Side-chain swaps in a minibinder against a Micrococcus XRE family regulator

The target was an XRE family transcriptional regulator from Micrococcus, possibly just one domain of it.

Target sequence: MDESEIKTALLAEIRAWMGRRQVNQSDMARHMGLTRSAVSRRMSGQQDFTFPELASIAGWLDITLAELFGPVVLQARRSPRTDMVGAGASGSLPRLDSNQQPFD

Starting binder: SRREAIRELRELAERVKDPDVREVGTLLINLYARQPRSGSARSLAKFIARFLYEMVEANPGPGLPPPEAESPEEFAEAILRAAQ

The predicted pose of the binder on its target:
């Protein structure tokens, strides 16, 4: 997993949470104190969010930063060890052992 | 060395005030430590370095990153180099 893949995964996760929270880029711009154009450049990948901006987005979406990073963590855990045995846990691979899906 | 990169990243993570941010940093460092050596693993180390530095910089305390780096970019490159 390289930096480009991580950034792409983070943007996809932000879009998914925005859908779940029924908010749009105008709402994000209002929250962040940015223009709609500035938000659009970040959401298209033309400009990176800073990590403090990502943390602010997580708070705005009412999720933890760990929830925002979840797909990045899950993707990387599936690769290194052929831990694919429990991969049927459909994108809910554990952030912590309390998540039951990876252990058959 | 990779061990040195991990040590430096963990040291920086200890300086993070926000426990949610520290948790993410720790999870990412542990993930990096378990990956086989590769360009992708080194890219992840660089990403973690940038994450931790930016988050410490945004909420500074007395434990700012080591002086050999003056920016998130410089610190991330130093870690990338160490991760070889």
């Amino acid at each position: 997993m390289d930096e480009s893949e991580i950034k792409t995964a983070l943007l996809a996760e932000i879009r998914a949470w925005m859908g779940r929270r029924q908010v749009n880029q105008s709402d994000m711009a209002r929250h962040m104190g940015l223009t709609r154009s500035a938000v659009s450049r970040r959401m298209s990948g033309q400009q990176d969010f800073t990590f403090p901006e990502l943390a602010s987005i997580a708070g705005w979406l009412d999720i933890t930063l760990a929830e925002l990073f979840g797909p990045v963590v899950l993707q990387a855990r599936r690769s290194p060890r052929t831990d694919m045995v429990g991969a049927g846990a459909s994108g809910s691979l554990p952030r912590l052992d309390s998540n039951q899906q990876p252990f058959d | 060395s990779r061990r040195e990169a991990i040590r430096e990243l963990r040291e920086l993570a200890e300086r993070v005030k926000d426990p949610d941010v520290r948790e993410v940093g720790t999870l990412l460092i542990n993930l990096y430590a378990r990956q086989p050596r590769s360009g992708s693993a080194r890219s992840l180390a660089k990403f973690i370095a940038r994450f931790l530095y930016e988050m410490v910089e945004a909420n500074p305390g007395p434990g700012l990153p080591p002086p050999e780096a003056e920016s998130p970019e410089e610190f991330a490159e130093a870690i990338l180099r160490a991760a070889q």

All structures and binding outcomes here came from computer prediction, not measurement.

1. The first candidate, with binder swaps F51→M and A58→G, was predicted to bind worse than the starting design, which remained the baseline. In helix 3, the binder's F51 had rested against target F51, L65 and F69, while methionine reached only target F51. Glycine gave up alanine's contact with target P52. Either loss of nonpolar surface could have mattered.

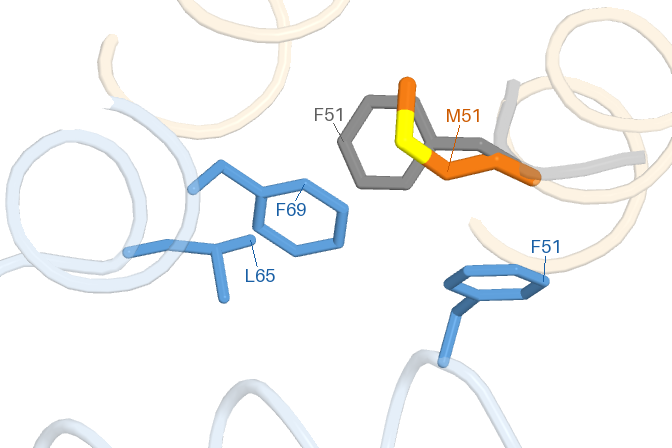
Binder F51→M beside target F51, L65 and F69, with the old side chain gray, the new one orange and target residues blue. Throughout, dashed lines are the polar contacts of just the one model drawn; a bond that most other predictions lack is treated as absent in the text.

2. K46→L with F51→L was expected to give a weaker binder. Position 46 had only grazed target E3. Leucine at 51 kept target F51 and F69 but lost L65, and as the binder shifted, its D20 came away from target T64 and L65. That lost anchor may have outweighed new contacts elsewhere.

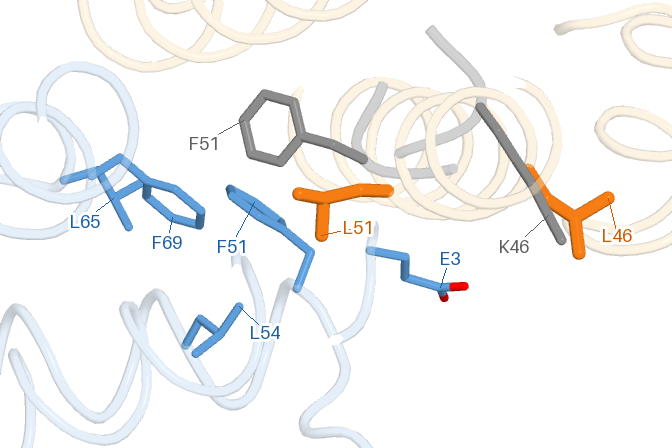
F51→L and K46→L with target E3, F51, L65 and F69.

3. Combining D20→K and F47→Y was computed to be highly unfavorable. No reliable binding arrangement emerged. D20, in helix 2, had hydrogen-bonded to the backbone of target L65, a job lysine is poorly built for. Tyrosine added a hydroxyl to a ring that had sat among nonpolar target I6, F51 and F69. Either could have been responsible.

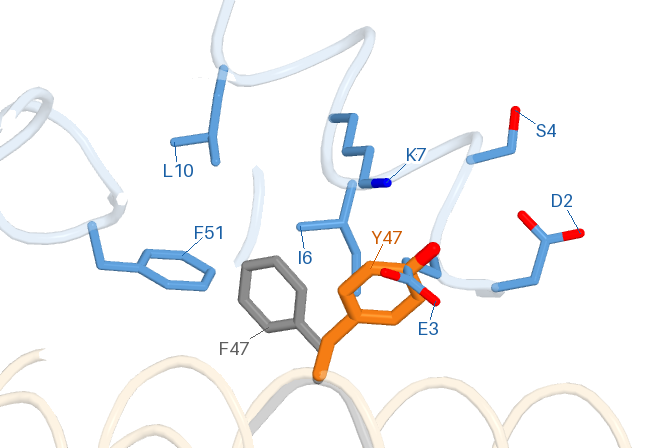
F47→Y laid onto the earlier pose, near target I6, K7 and F51.

4. D20→P plus F51→V was predicted to weaken binding greatly. The binder's placement was uncertain, so the explanation rests on the old contacts. Proline could not reproduce aspartate's hydrogen bond, and valine was probably too short to span target F51, L65 and F69.

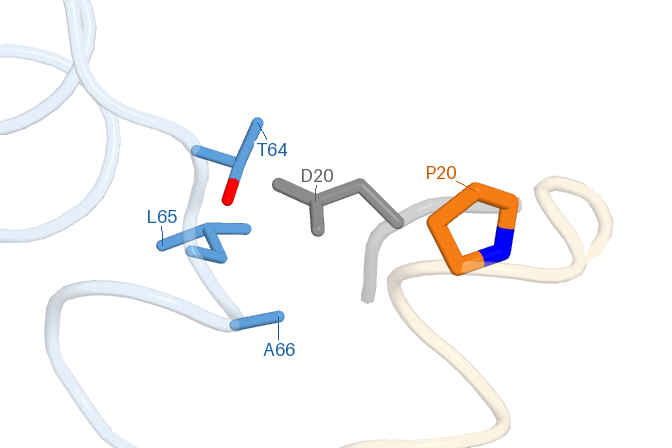
D20→P beside target T64, L65 and A66.

5. With L31→I and Q35→K, the candidate was expected to be a much stronger binder, and it became the baseline. Isoleucine in helix 2 kept leucine's contacts with target A76 and R77. In the following loop, glutamine had only brushed target A76, whereas lysine hydrogen-bonded to the backbone of A76 and R78. Its long, charged side chain plausibly suited the carbonyls exposed where that target helix ends. The binder also resettled, bringing its L28, L44 and F47 against target V73, A76 and V72, respectively. Neither swap was tested alone.

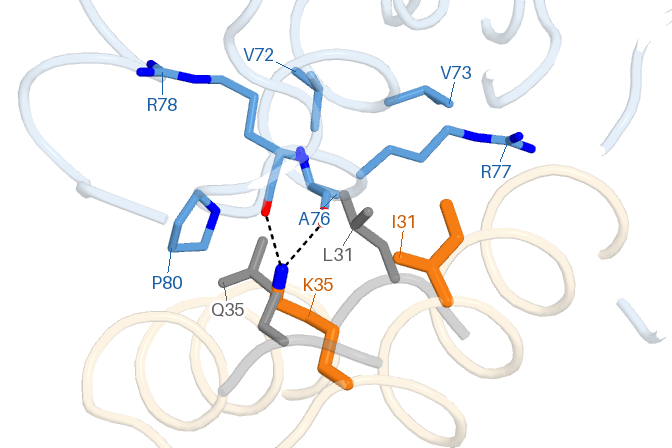
L31→I and Q35→K near target A76, R77 and R78.

6. V21→T, N30→E and A78→E left predicted binding about the same and were not kept. Threonine, in helix 2, sat more firmly against target L65 than valine had. Binder positions 30 and 78 had no lasting target contact before or after, which may explain why the added charges were tolerated.

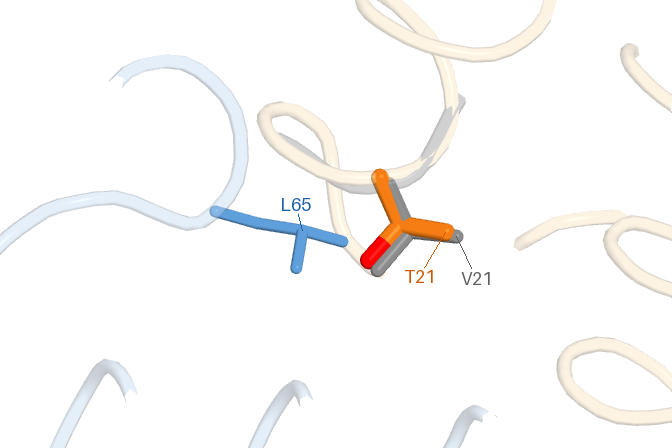
V21→T beside target L65.

7. The candidate carrying S40→F and L44→E was predicted to bind far worse. It found no dependable placement. In helix 3, S40 had hydrogen-bonded to the backbone of target M1, and L44 had lain against target M1 and A76. Phenylalanine removed the hydroxyl, and glutamate put a charge into a nonpolar contact, both plausible costs.

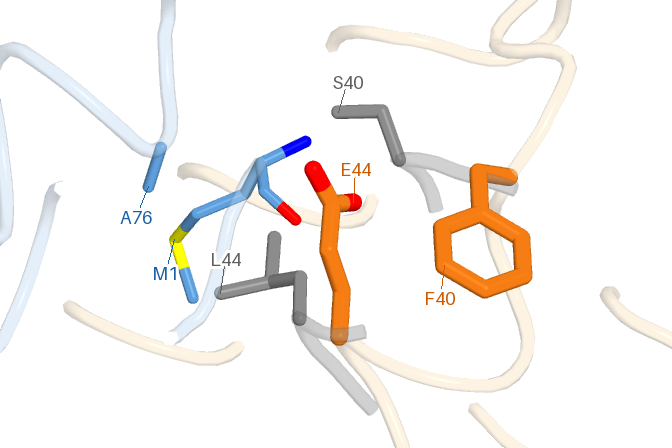
L44→E and S40→F laid onto the earlier pose, with target M1 and A76.

8. S40→A with L44→F was computed to be strongly unfavorable. Alanine lost the hydrogen bond to target M1, phenylalanine kept A76 but not M1, and binder L28 slipped off target V73. Both candidates at these positions disturbed the hold on the target's N-terminus, suggesting that it mattered in this baseline.

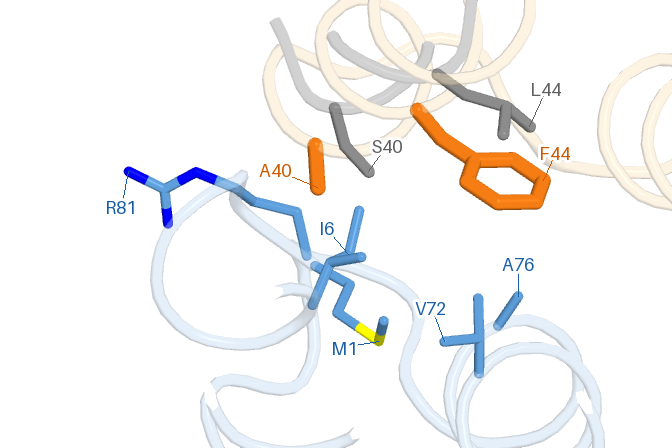
L44→F and S40→A near target M1, I6 and A76.

9. V24→F and K35→L were expected to make a much weaker binder. The ring at 24, in helix 2, added target L65 to valine's contacts with A66 and F69. However, binder L27 and L28 left target V73, and I31 left A76, as though the extra bulk had levered the helix away. Leucine at 35 also lost lysine's hydrogen bonds to the target backbone.

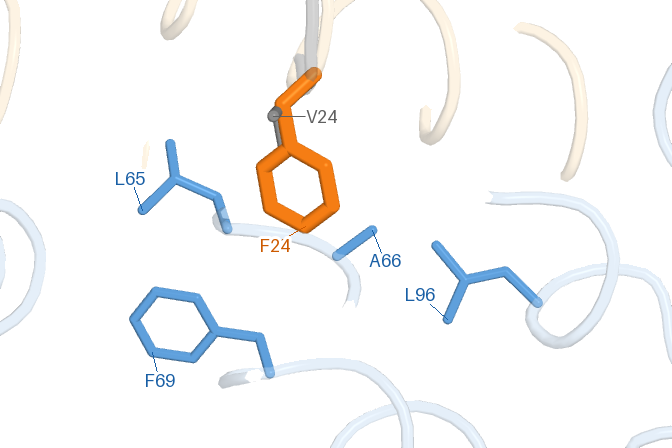
V24→F with target L65, A66 and F69, the old binder laid onto the new pose.

10. I31→A with F47→L was computed to be roughly neutral, so the baseline stood. Alanine kept target A76 but lost R77, and leucine kept target I6 and F51 but lost F69 and V72. A shift let binder D20 hydrogen-bond to the backbone of target A66 and binder R50 form a salt bridge with target E3, perhaps offsetting the smaller side chains.

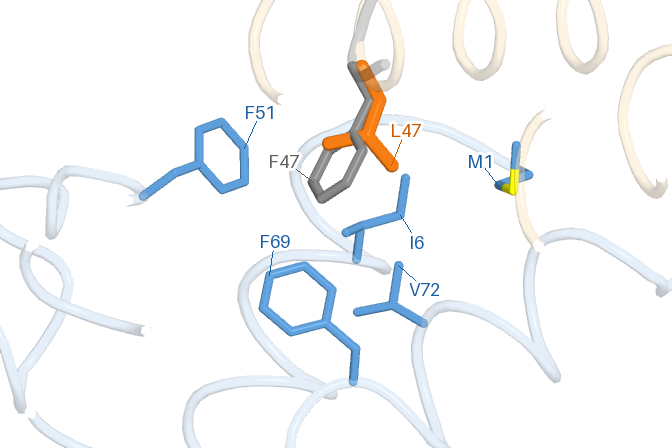
F47→L among target I6, F51, F69 and V72.

11. V21→W together with M55→I was predicted to weaken binding sharply. No trustworthy complex resulted. Valine had only skimmed target L65, but tryptophan may have been too large for that spot. In helix 3, branched isoleucine may also have fitted target F51 and P52 less well than flexible methionine.

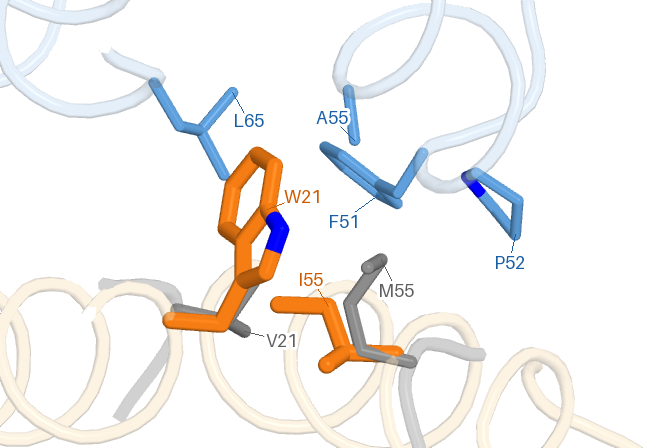
V21→W and M55→I laid onto the earlier pose, with target F51, P52 and L65.

12. S43→M with F51→M gave a candidate predicted to bind much worse. Serine in helix 3 had hydrogen-bonded to the backbone of target M1, and its replacement made no lasting contact. Methionine at 51 retained target F51 and F69 but not L65, while binder L27 left target V73. The lost polar contact was a plausible cause, though it was not isolated.

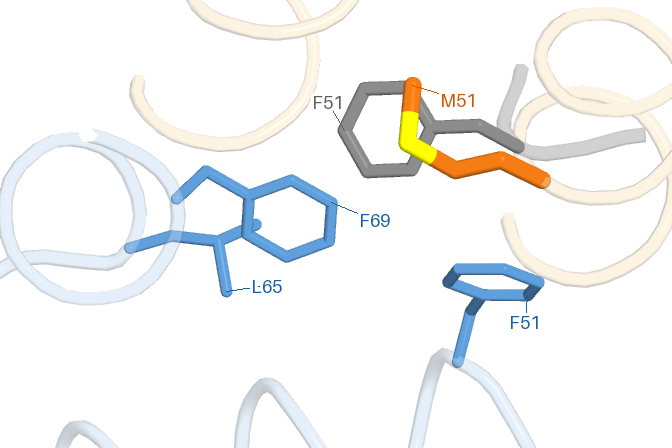
Binder F51→M with target F51, L65 and F69.

13. L27→A and N30→E, both in helix 2, were predicted to strengthen binding and were carried forward. Leucine had touched target V73, while alanine met both V72 and V73, perhaps because a smaller residue let the helices approach. Glutamate only brushed target A76. In the shifted complex, binder E23 formed a salt bridge with target R77, D20 bonded to the backbone of target A66, and I31 reached target M1, although K35 lost its bond to target A76. N30→E had been part of a neutral candidate, which pointed toward L27→A without proving it.

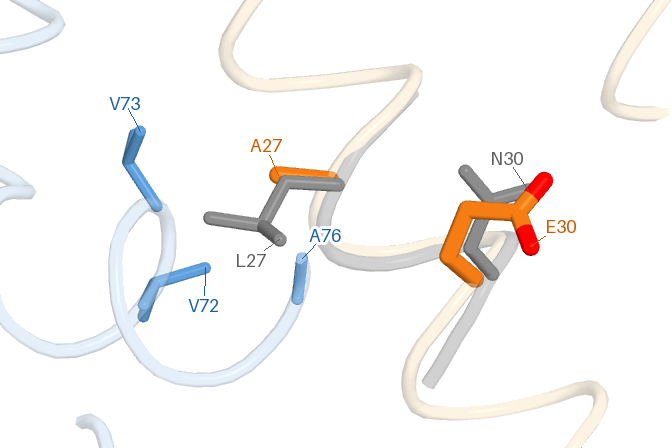
L27→A and N30→E near target V72, V73 and A76, the old binder laid onto the new pose.

14. Adding E23→H and M55→D was expected to yield a far weaker binder. Histidine lost the salt bridge to target R77. Aspartate stayed against target F51 but lost P52, leaving a charge beside an aromatic ring, where it was probably poorly accommodated.

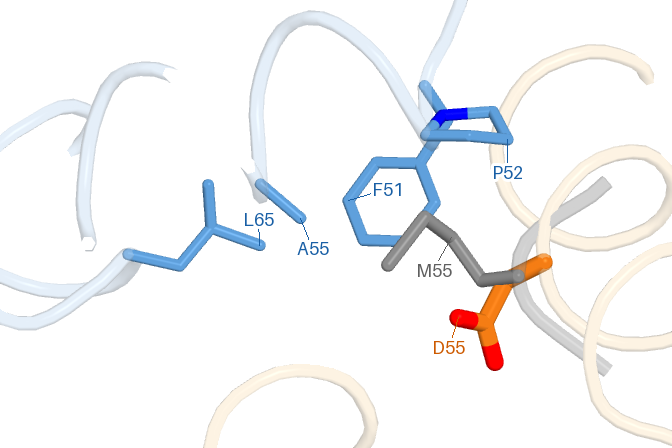
M55→D near target F51 and P52.

15. The combination K35→Q, R50→S and E54→T was computed to be unfavorable. Lysine had by now only light contact with target M1 and D2, and glutamine gained a hydrogen bond to the M1 backbone. Position 50 grazed target F51 either way. In helix 3, threonine kept contact with target F51 and P52 but lost glutamate's bond to the F51 backbone, and binder M55 left P52. Those losses seemed the likeliest explanation.

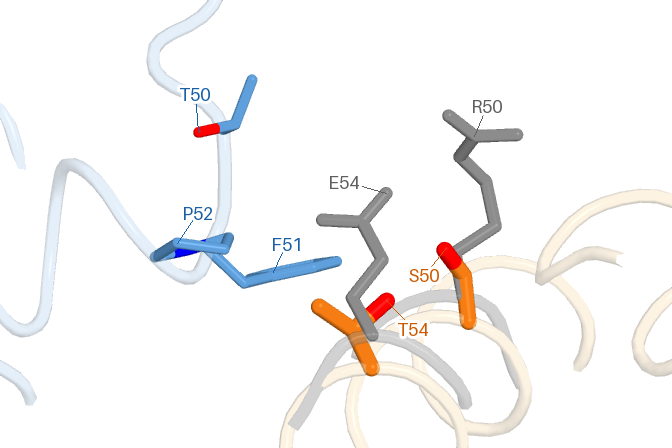
E54→T and R50→S with target T50, F51 and P52.

16. I31→M plus S43→A was predicted to bind worse. Isoleucine had nestled among target M1, V72, Q75 and A76, whereas methionine met only M1 and V73. Alanine could not keep serine's hydrogen bond to target E3. Binder A27 and L28 also left target V72, and R34 lost its bond to the target A76 backbone, suggesting a looser helix 2.

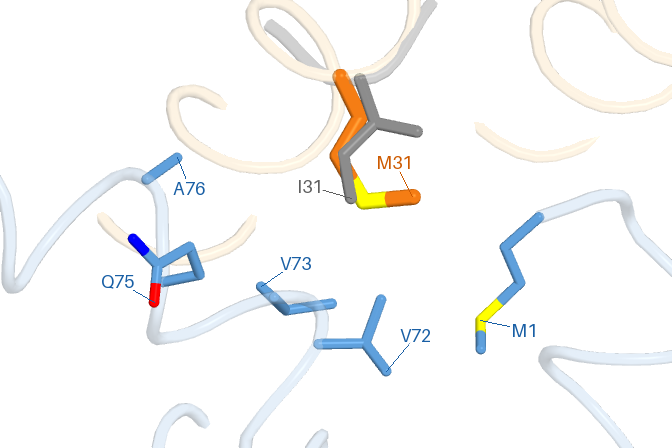
I31→M among target M1, V72, V73, Q75 and A76.

17. V21→T, K46→R and F51→M were expected to produce a stronger binder, which became the baseline. Threonine met target F51 and L65, where valine had only skimmed L65. Position 46 had no lasting contact either way. Methionine traded target F51 and L65 for F69, while binder L28, K35 and A58 gained target I6, D2 and F51, respectively. Since F51→M had appeared in weaker candidates and V21→T in a neutral one, the benefit probably depended on context, perhaps with T21 covering surface that position 51 had vacated.

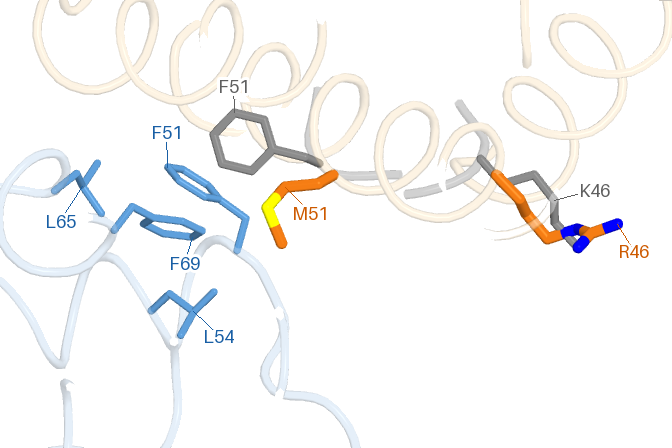
F51→M and K46→R with target F51, L65 and F69.

18. L28→P with I31→R was computed to be very unfavorable. The binder could not be placed reliably. L28 had contacted target I6 and V72, and proline likely distorted helix 2. Arginine brought bulk and charge into isoleucine's largely nonpolar site.

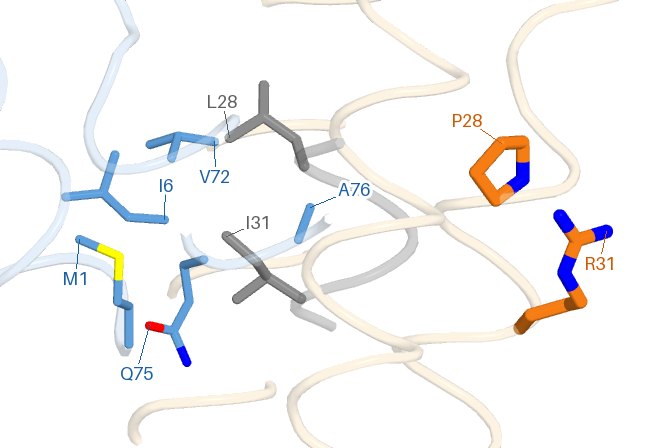
I31→R and L28→P laid onto the earlier pose, with target M1, I6, V72 and A76.

Candidate 17 was the best overall, predicted to bind far better than the start and with a confidently modelled interface. It carried V21→T, L27→A, N30→E, L31→I, Q35→K, K46→R and F51→M.

Final binder: SRREAIRELRELAERVKDPDTREVGTALIEIYARKPRSGSARSLARFIARMLYEMVEANPGPGLPPPEAESPEEFAEAILRAAQ

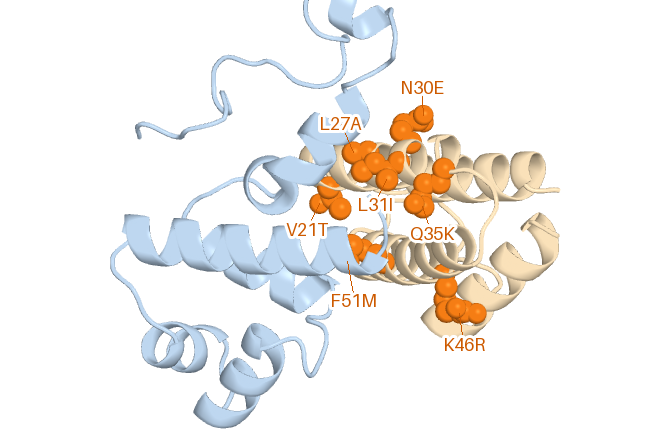
The final complex, with the target pale blue, the binder pale orange and side chains that differ from the start as orange spheres.

The predictions favored a closely fitted nonpolar face. On binder helix 2, that meant compact T21, V24 and A27 against target F51, L65, F69, V72 and V73, with aliphatic L28 and I31 covering target I6, M1, V72 and A76. On helix 3, it meant hydrophobic residues at 47 by target I6, at 51 by F69, and at 55 and 58 by F51. Position 51 accepted phenylalanine or methionine, depending on the rest of the design.

Around that face, the favored designs had polar anchors. Binder D20 bonded to the backbone of target L65 and A66, E54 to that of target F51, and R34 to that of target Q75, A76 and R78. S43 bonded to target E3, and K35 ended up beside target D2.

The predictions disfavored candidates that removed the hydrogen bonds at 20, 40, 43 or 54, put large aromatics at 21 or 24, placed charges at 31, 44 or 55, or introduced proline into helix 2. Because swaps always came in groups, these patterns are firmer than the verdict on any single residue.